Student: The target is an archaeal transcription regulator AsnC/Lrp ligand binding domain-containing protein.

Target sequence: MLFQICDTMNRVYVLVNVKRGTVKDVLKEISRLKGVSEVSIVSGRYDMFAKIEGESLPVITDTIINRIHKIVGVERTETLIALDLDITGEEGPAVRAF

Starting nanobody, numbered sequentially: QVQLQESGGGLVQPGGSLRLSCAASGSIESIYAMGWYRQPPGKQREWVATINSNGFPVYADSVKGRFAISRDNAKNTVYLQMNDLKPEDTAVYYCNAEDDGRDSWGQGTQVTVSS

In silico complex, binder last:
């Protein structure tokens, strides 16, 4: 398969807390990672927000565990997996599957 | 092994513009991010801008709004458009490529901003 209609992207959001004084360094390192389509400094309980897109959820979770968690200054992450939800009349398929 | 070749450096007056190019060749299949660093005279190398394979750019504060990084994945080439150049931008500019946590570097191209 040499070409693909890329309409089945997984989207994962990662909330990140960092050590004081490391925000710019962590921002740079996250921005270099495969699949990262947004990284922002945010207010509230977390310091940063990152959006990661890719065709494979296991690959995205590997990036979080083996790259983001190993960045100097990263203290805590919370991962949110986007679900495909048809808002026009249904709950999400994953919510109804069990 | 990744080979990086910079071009586009030169002498320009303050307020002028230059466009740097960096072509990647060799074992390029796993390059995730490319970017630019610079080394001003007598100073340590400093980060300028990064762009990942998705086209997401990030800039150092000192160049934000004046420099624009872009990427042509078909040519494995990254560009740095430098506008409103200042004497402080004088440096050797190095192309960088990141491959699964490993960095490759070009030889550098001199940019001199002087009247």
């Amino acid at each position: 398969m040499l070409f693909q209609i890329c309409d089945t992207m997984n989207r994962v959001y990662v909330l990140v807390n960092v050590k004081r004084g490391t925000v710019k360094d962590v921002l740079k390192e996250i921005s270099r990672l495969k699949g990262v389509s947004e990284v922002s400094i945010v207010s509230g309980r977390y310091d940063m927000f990152a959006k990661i897109e890719g065709e494979s959820l296991p690959v995205i979770t590997d990036t979080i565990i083996n790259r983001i968690h190993k960045i100097v200054g990263v203290e805590r992450t919370e991962t949110l997996i986007a679900l495909d939800l048809d808002i026009t009349g249904e709950e999400g398929p994953a919510v109804r599957a069990f | 092994q990744v080979q990086l070749q910079e071009s586009g450096g030169g002498l320009v007056q303050p307020g002028g513009s230059l466009r740097l190019s960096c072509a990647a060749s060799g074992s390029i299949e796993s390059i995730y991010a490319m970017g630019w660093y610079r080394q001003p005279p007598g100073k340590q190398r400093e980060w300028v801008a990064t762009i990942n394979s998705n086209g997401f750019p990030v800039y150092a504060d000192s160049v934000k709004g004046r420099f624009a990084i872009s990427r042509d994945n078909a040519k494995n080439t990254v560009y740095l458009q430098m506008n409103d150049l200042k004497p402080e931008d004088t440096a050797v500019y190095y192309c960088n490529a990141e491959d699964d946590g490993r960095d490759s570097w070009g030889q550098g191209t001199q940019v001199t901003v002087s009247s």

Tutor: All structures and outcomes here are computational, with a prediction rather than an assay deciding each verdict.

Student: The first trial swaps Tyr32Ile in the binder's CDR1 and Asp103Phe in CDR3. The starting design has no reliable pose, so their original contacts are unknown. Is the variant predicted to weaken or strengthen the association?

Tutor: Weaken it. The pose stays uncertain, so contacts offer no explanation. The starting design remains the template, our best design so far.

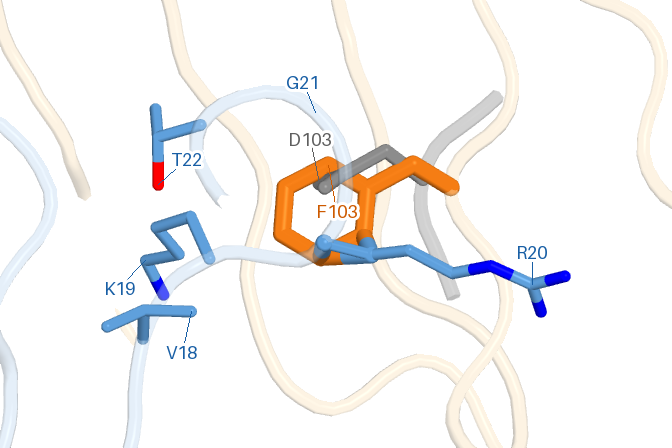
Asp103Phe near target Val18 to Thr22, with the old binder overlaid on the new pose, the old side chain gray, the new one orange and target residues blue. Only one of the repeated predictions is pictured each time, with dashes for its possible hydrogen bonds; the text follows the consensus of the predictions, so the two can differ.

Student: Next come Asn96Arg and Asp100Asn in CDR3, again with no known contacts. Is this a predicted improvement over the template?

Tutor: No, it's a step backward. The loop becomes more positive, but without a trustworthy pose I can't say whether that is the cause.

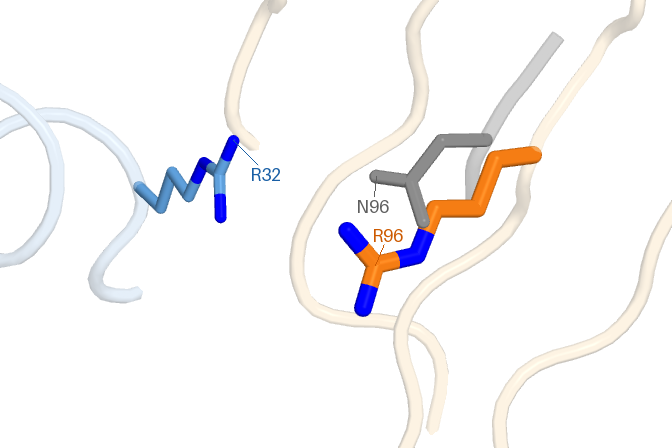
Asn96Arg with target Arg32.

Student: Would Tyr32Gln with Ala33Tyr, at CDR1 positions whose partners are also unknown, bind weaker or stronger in the model?

Tutor: Weaker, most likely. The aromatic ring moves one position along, and still no dependable binding mode appears.

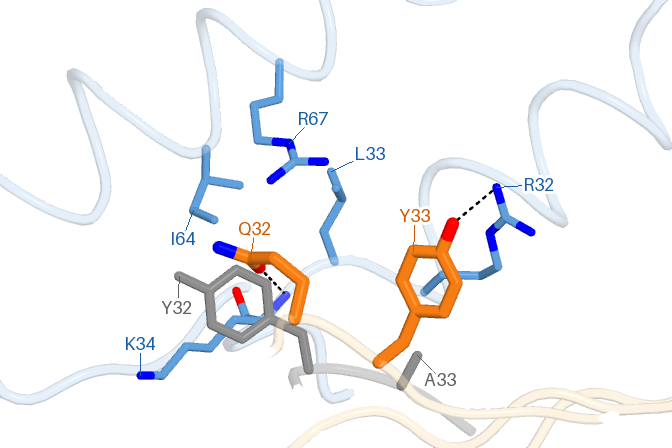
Tyr32Gln and Ala33Tyr with target Arg32, Leu33, Lys34, Ile64 and Arg67.

Student: Can you tell me whether Asn52Tyr in CDR2 with Gly101Trp in CDR3 improves or worsens predicted binding? Neither old residue has an established contact.

Tutor: Worsens it. Two large aromatics bring no settled pose, and the template stays.

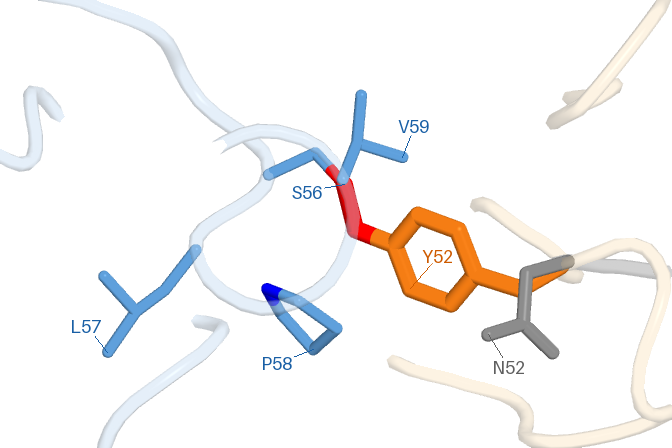
Asn52Tyr near target Ser56 to Val59, with the old binder overlaid on the new pose.

Student: Take Ala33Ser in CDR1 and Phe56Ser in CDR2, also without known partners. Is the association expected to weaken or strengthen?

Tutor: Strengthen, and both swaps enter the template. A credible pose emerges, with binder Ser33 against target Arg32 and binder Ser56 grazing target Ser37, on a strand. Small polar side chains may help the loops settle, though neither swap can take the credit alone.

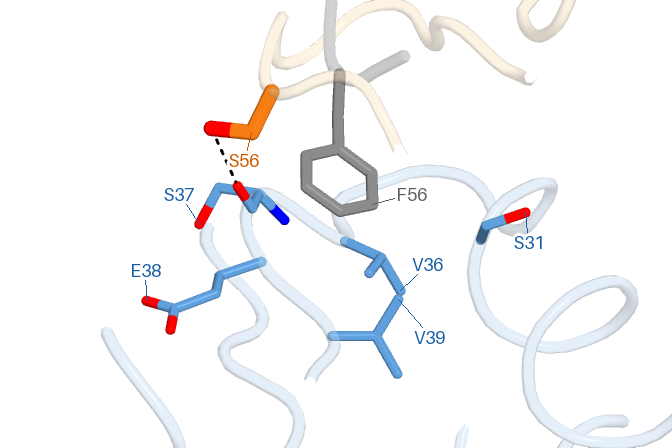
Phe56Ser with target Ser31 and Val36 to Val39.

Student: Now Ser56Tyr with Glu98Asp. Binder Ser56 only grazes target Ser37, while Glu98 in CDR3 lies against target Arg32 and forms salt bridges with it and Arg67. Is this a predicted improvement?

Tutor: No, it's a step backward, and the pose becomes uncertain. Aspartate keeps the charge but is one carbon shorter, which might suit the two arginines less well. This pair alone can't tell us which swap is responsible.

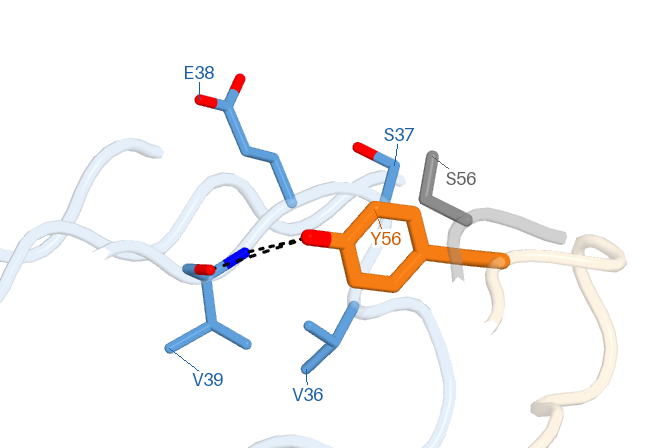
Ser56Tyr with target Val36 to Val39.

Student: Suppose Ser56Tyr comes with Arg102Val instead. The serine has that same light touch, and Arg102 in CDR3 has no persistent contact. Is predicted binding weaker or stronger?

Tutor: Stronger, most likely, and both are kept. Binder Tyr56 rests on target Ser31, Val36, Ser37 and Glu38 and hydrogen-bonds to the backbone of Val39. Binder Val102 makes no lasting contact. The ring plausibly covers surface that serine couldn't, although removing a positive charge may also help against this basic site.

The pose shifts too. Binder Ser33 gains a hydrogen bond to target Arg32, binder Asn52 settles against that arginine, and binder Asn54 bonds to the backbone of target Val36. In exchange, binder Asn54 leaves target Ser37, binder Val58 leaves target Leu27, and binder Glu98 loses its salt bridge to target Arg32.

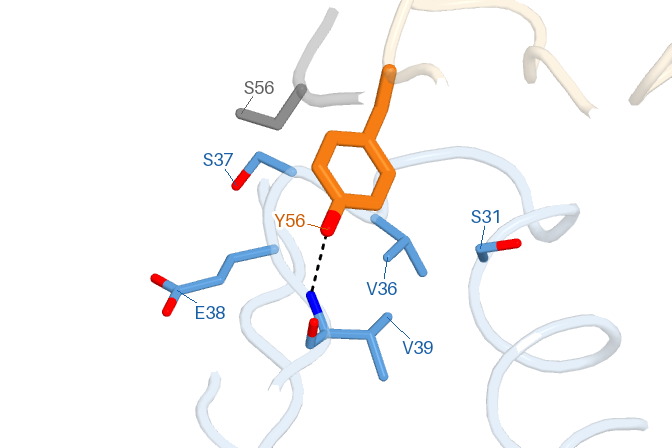
Ser56Tyr with target Ser31 and Val36 to Val39.

Student: Can you tell me whether Asn96Asp with Asp100Glu improves or worsens predicted binding? Binder Asn96 hydrogen-bonds to target Arg32, and binder Asp100 just brushes target Arg67.

Tutor: Improves it, so both join the template. Binder Asp96 makes a salt bridge with target Arg32, while binder Glu100 still only brushes target Arg67. Turning a neutral amide into a similarly sized carboxylate beside an arginine is the likelier explanation, though it isn't tested alone.

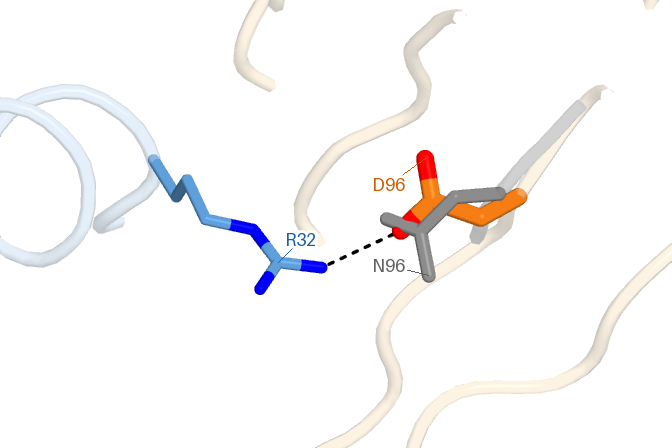
Asn96Asp with target Arg32.

Student: Next are Ile31Leu and Glu98Asp. Binder Ile31 in CDR1 has no regular partner, while binder Glu98 lies against target Arg32 and pairs with Arg67. Does the modelled association weaken or strengthen?

Tutor: It weakens sharply, and the template stays. Binder Leu31 has no regular partner either, and binder Asp98 forms salt bridges with both target arginines, so the contacts don't readily explain the drop. Its packing against target Arg32 is gone, which might matter. An extra salt bridge doesn't guarantee a better prediction.

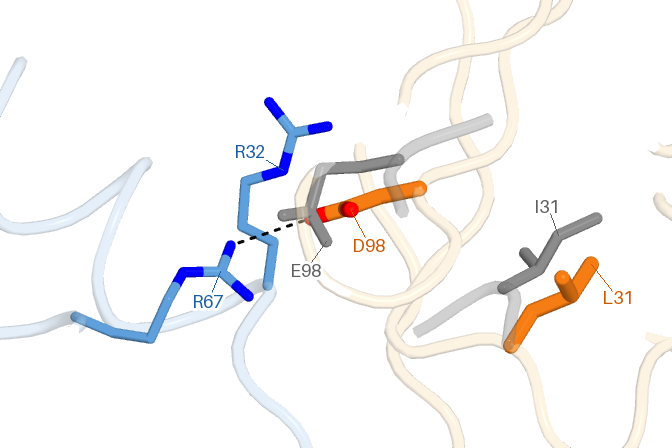
Glu98Asp and Ile31Leu with target Arg32 and Arg67.

Student: Consider Tyr32Leu and Tyr56Arg. Binder Tyr32 leans on target Lys34, and binder Tyr56 covers the patch around target Ser37 and bonds to the Val39 backbone. Is this a predicted improvement?

Tutor: No, it's a large step backward, with no reliable pose. Two contacting rings disappear together, and a positive charge arrives near an already basic site. Either swap could be costly.

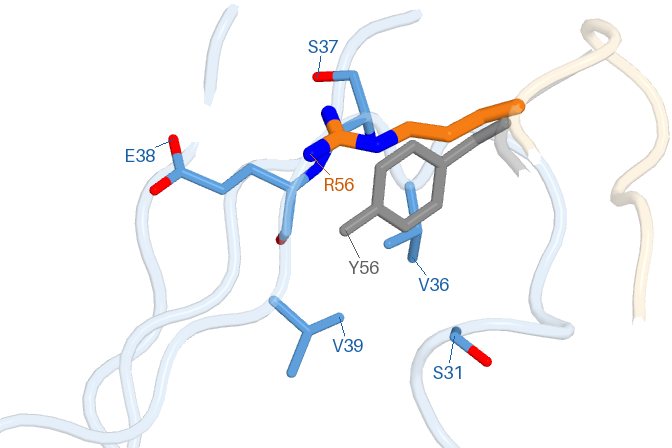
Tyr56Arg, overlaid on the template's pose, with target Ser31 and Val36 to Val39.

Student: What about Ser53Arg and Glu98Ile? Binder Ser53 in CDR2 skims target Lys34, and binder Glu98 still touches target Arg32 and pairs with Arg67. Is binding expected to be weaker or stronger?

Tutor: Much weaker, most likely, and the model no longer places the binder with confidence. Isoleucine cannot form a salt bridge, and the new arginine may repel the target lysine. Both swaps plausibly spoil the charge match.

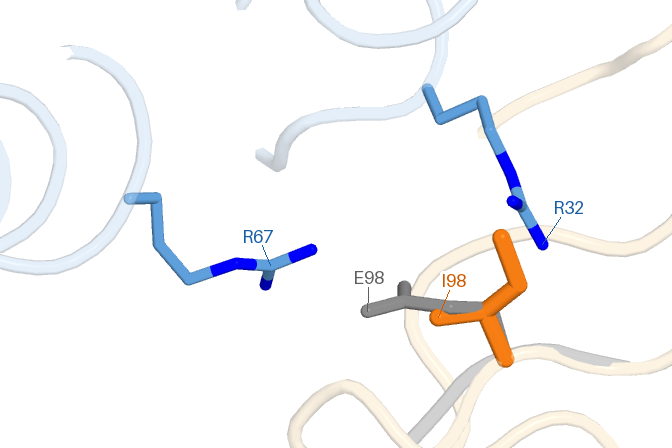
Glu98Ile, overlaid on the template's pose, with target Arg32 and Arg67.

Student: Can you tell me whether Tyr56Phe with Glu98Asp improves or worsens predicted binding? The tyrosine holds its patch and the bond to target Val39, and the glutamate contacts both target arginines.

Tutor: Worsens it greatly, leaving no dependable pose. Phenylalanine keeps the ring but lacks the hydroxyl, a possible loss. However, Glu98Asp has accompanied other setbacks, so this doesn't establish that the hydroxyl is essential.

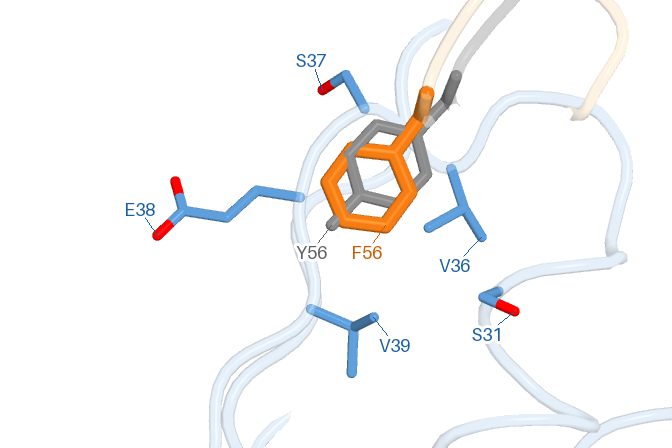
Tyr56Phe with target Ser31 and Val36 to Val39.

Student: Now Thr50Tyr and Asn52Val in CDR2. Both old residues sit against target Arg32, and the asparagine also hydrogen-bonds to the backbone of target Leu33 and Val36. Does the predicted association weaken or strengthen?

Tutor: It weakens a great deal, and the pose is unresolved. Valine's side chain cannot make hydrogen bonds, and tyrosine may be too bulky beside the target arginine. Their effects can't be separated here.

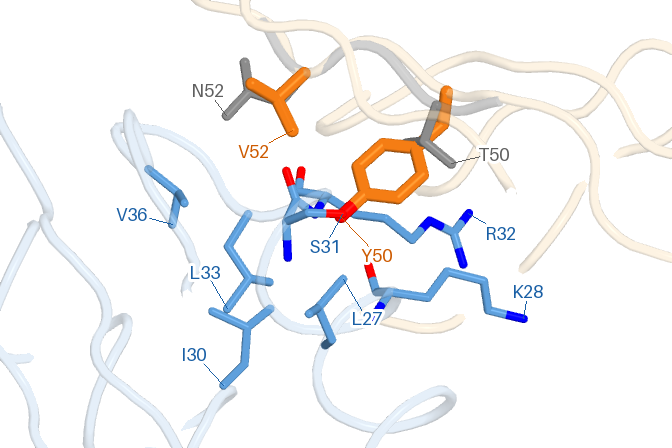
Asn52Val and Thr50Tyr, overlaid on the template's pose, with target Leu27, Lys28, Ile30 to Leu33 and Val36.

Student: Is Tyr56Leu with Asp103Ser a predicted improvement? Binder Tyr56 lies over the strand at target Ser37 and Glu38, and binder Asp103 forms a salt bridge with target Arg32.

Tutor: No, it's a major step backward, without a credible pose. Leucine lacks the flat ring and hydroxyl, and serine lacks the charge, so two anchors may be lost at once.

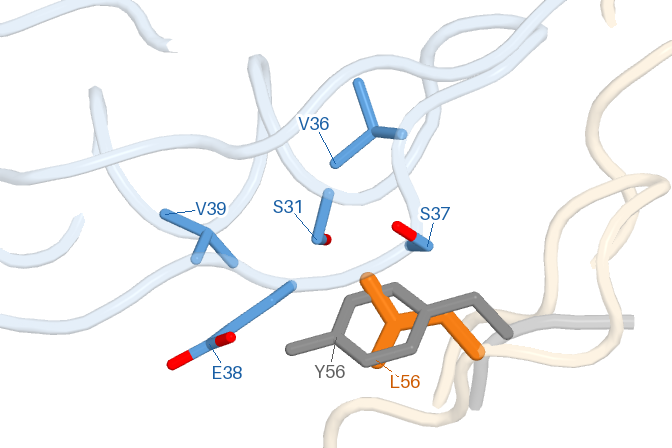
Tyr56Leu with target Ser31 and Val36 to Val39.

Student: Then Ser33Glu and Asn54Tyr. Binder Ser33 touches and hydrogen-bonds to target Arg32. Binder Asn54 in CDR2 rests on target Gly35 and bonds to the backbone there and at Val36. Would the model have it bind weaker or stronger?

Tutor: Far weaker, most likely, and its placement is uncertain. Glutamate beside arginine sounds attractive, but it may crowd a spot already served by three binder acids. Tyrosine, meanwhile, probably can't reproduce the asparagine's close fit to the target loop.

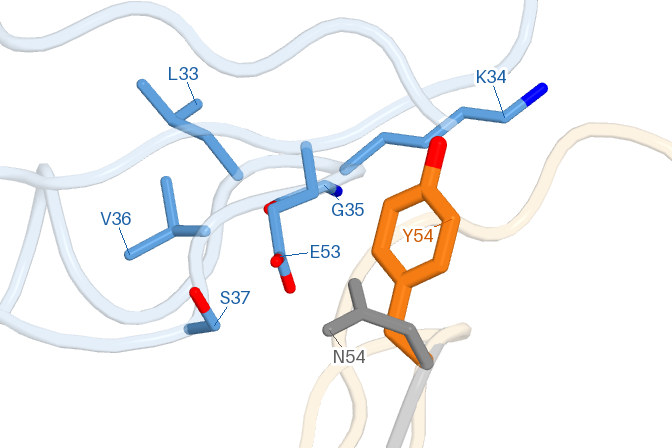
Asn54Tyr, overlaid on the template's pose, with target Leu33 to Ser37 and Glu53.

Student: Can you tell me whether Ile31Leu alone improves or worsens predicted binding? The isoleucine has no persistent contact with the target.

Tutor: Improves it, and the swap is kept. Leucine makes no persistent contact either, so any reason, such as a change in CDR1's shape, is conjecture. The result does point to Glu98Asp as the cause of the drop when the two were paired.

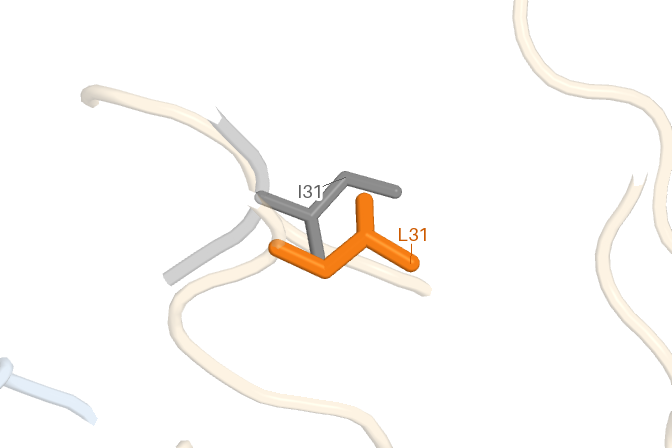
Ile31Leu, with no target residue close enough to be drawn.

Student: Which design is best overall?

Tutor: This last template: QVQLQESGGGLVQPGGSLRLSCAASGSIESLYSMGWYRQPPGKQREWVATINSNGYPVYADSVKGRFAISRDNAKNTVYLQMNDLKPEDTAVYYCDAEDEGVDSWGQGTQVTVSS

Relative to the start, it carries Ile31Leu, Ala33Ser, Phe56Tyr by way of serine, Asn96Asp, Asp100Glu and Arg102Val. Its predicted binding is far better, though confidence in the interface is only moderate.

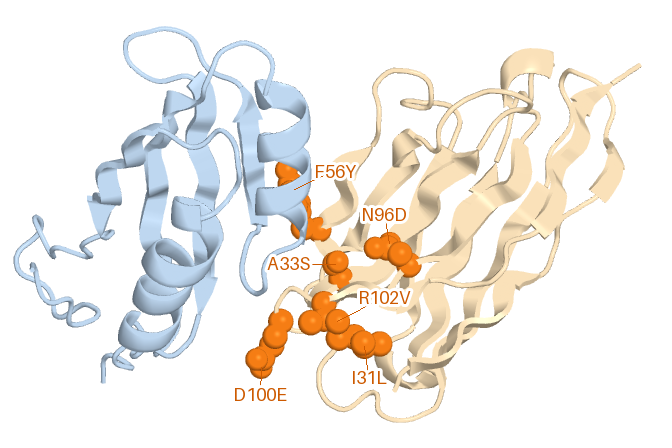
The whole final complex, with the target pale blue, the binder pale orange and side chains that differ from the start as orange spheres.

Student: So what does this target want from a binder?

Tutor: The predictions favor surrounding target Arg32, on a helix, with acids and small polar residues. Binder Asp96 and Asp103 supply salt bridges, Ser33 a hydrogen bond, and Thr50 and Asn52 close packing. At binder position 98 they favor glutamate, which lies against that arginine and pairs with target Arg67.

The adjoining target loop and strand offer backbone hydrogen bonds. Binder Asn52 engages target Ser31, Leu33 and Val36, binder Asn54 engages target Gly35 and Val36, and binder Tyr56 reaches target Val39 while covering the surface beside it. Binder Tyr32 rests on target Lys34, and leucine is preferred at binder position 31. The framework adds contacts untested by swaps: Tyr37 and Trp47 with target Lys28, and Asp61 with target Lys24.

The predictions argue against shortening or neutralizing binder Glu98, adding positive charge near this basic face, replacing the contacting tyrosines or asparagines, and putting bulk at binder positions 33, 50 and 54. Most of those warnings come from paired swaps, so they are less certain for any single position.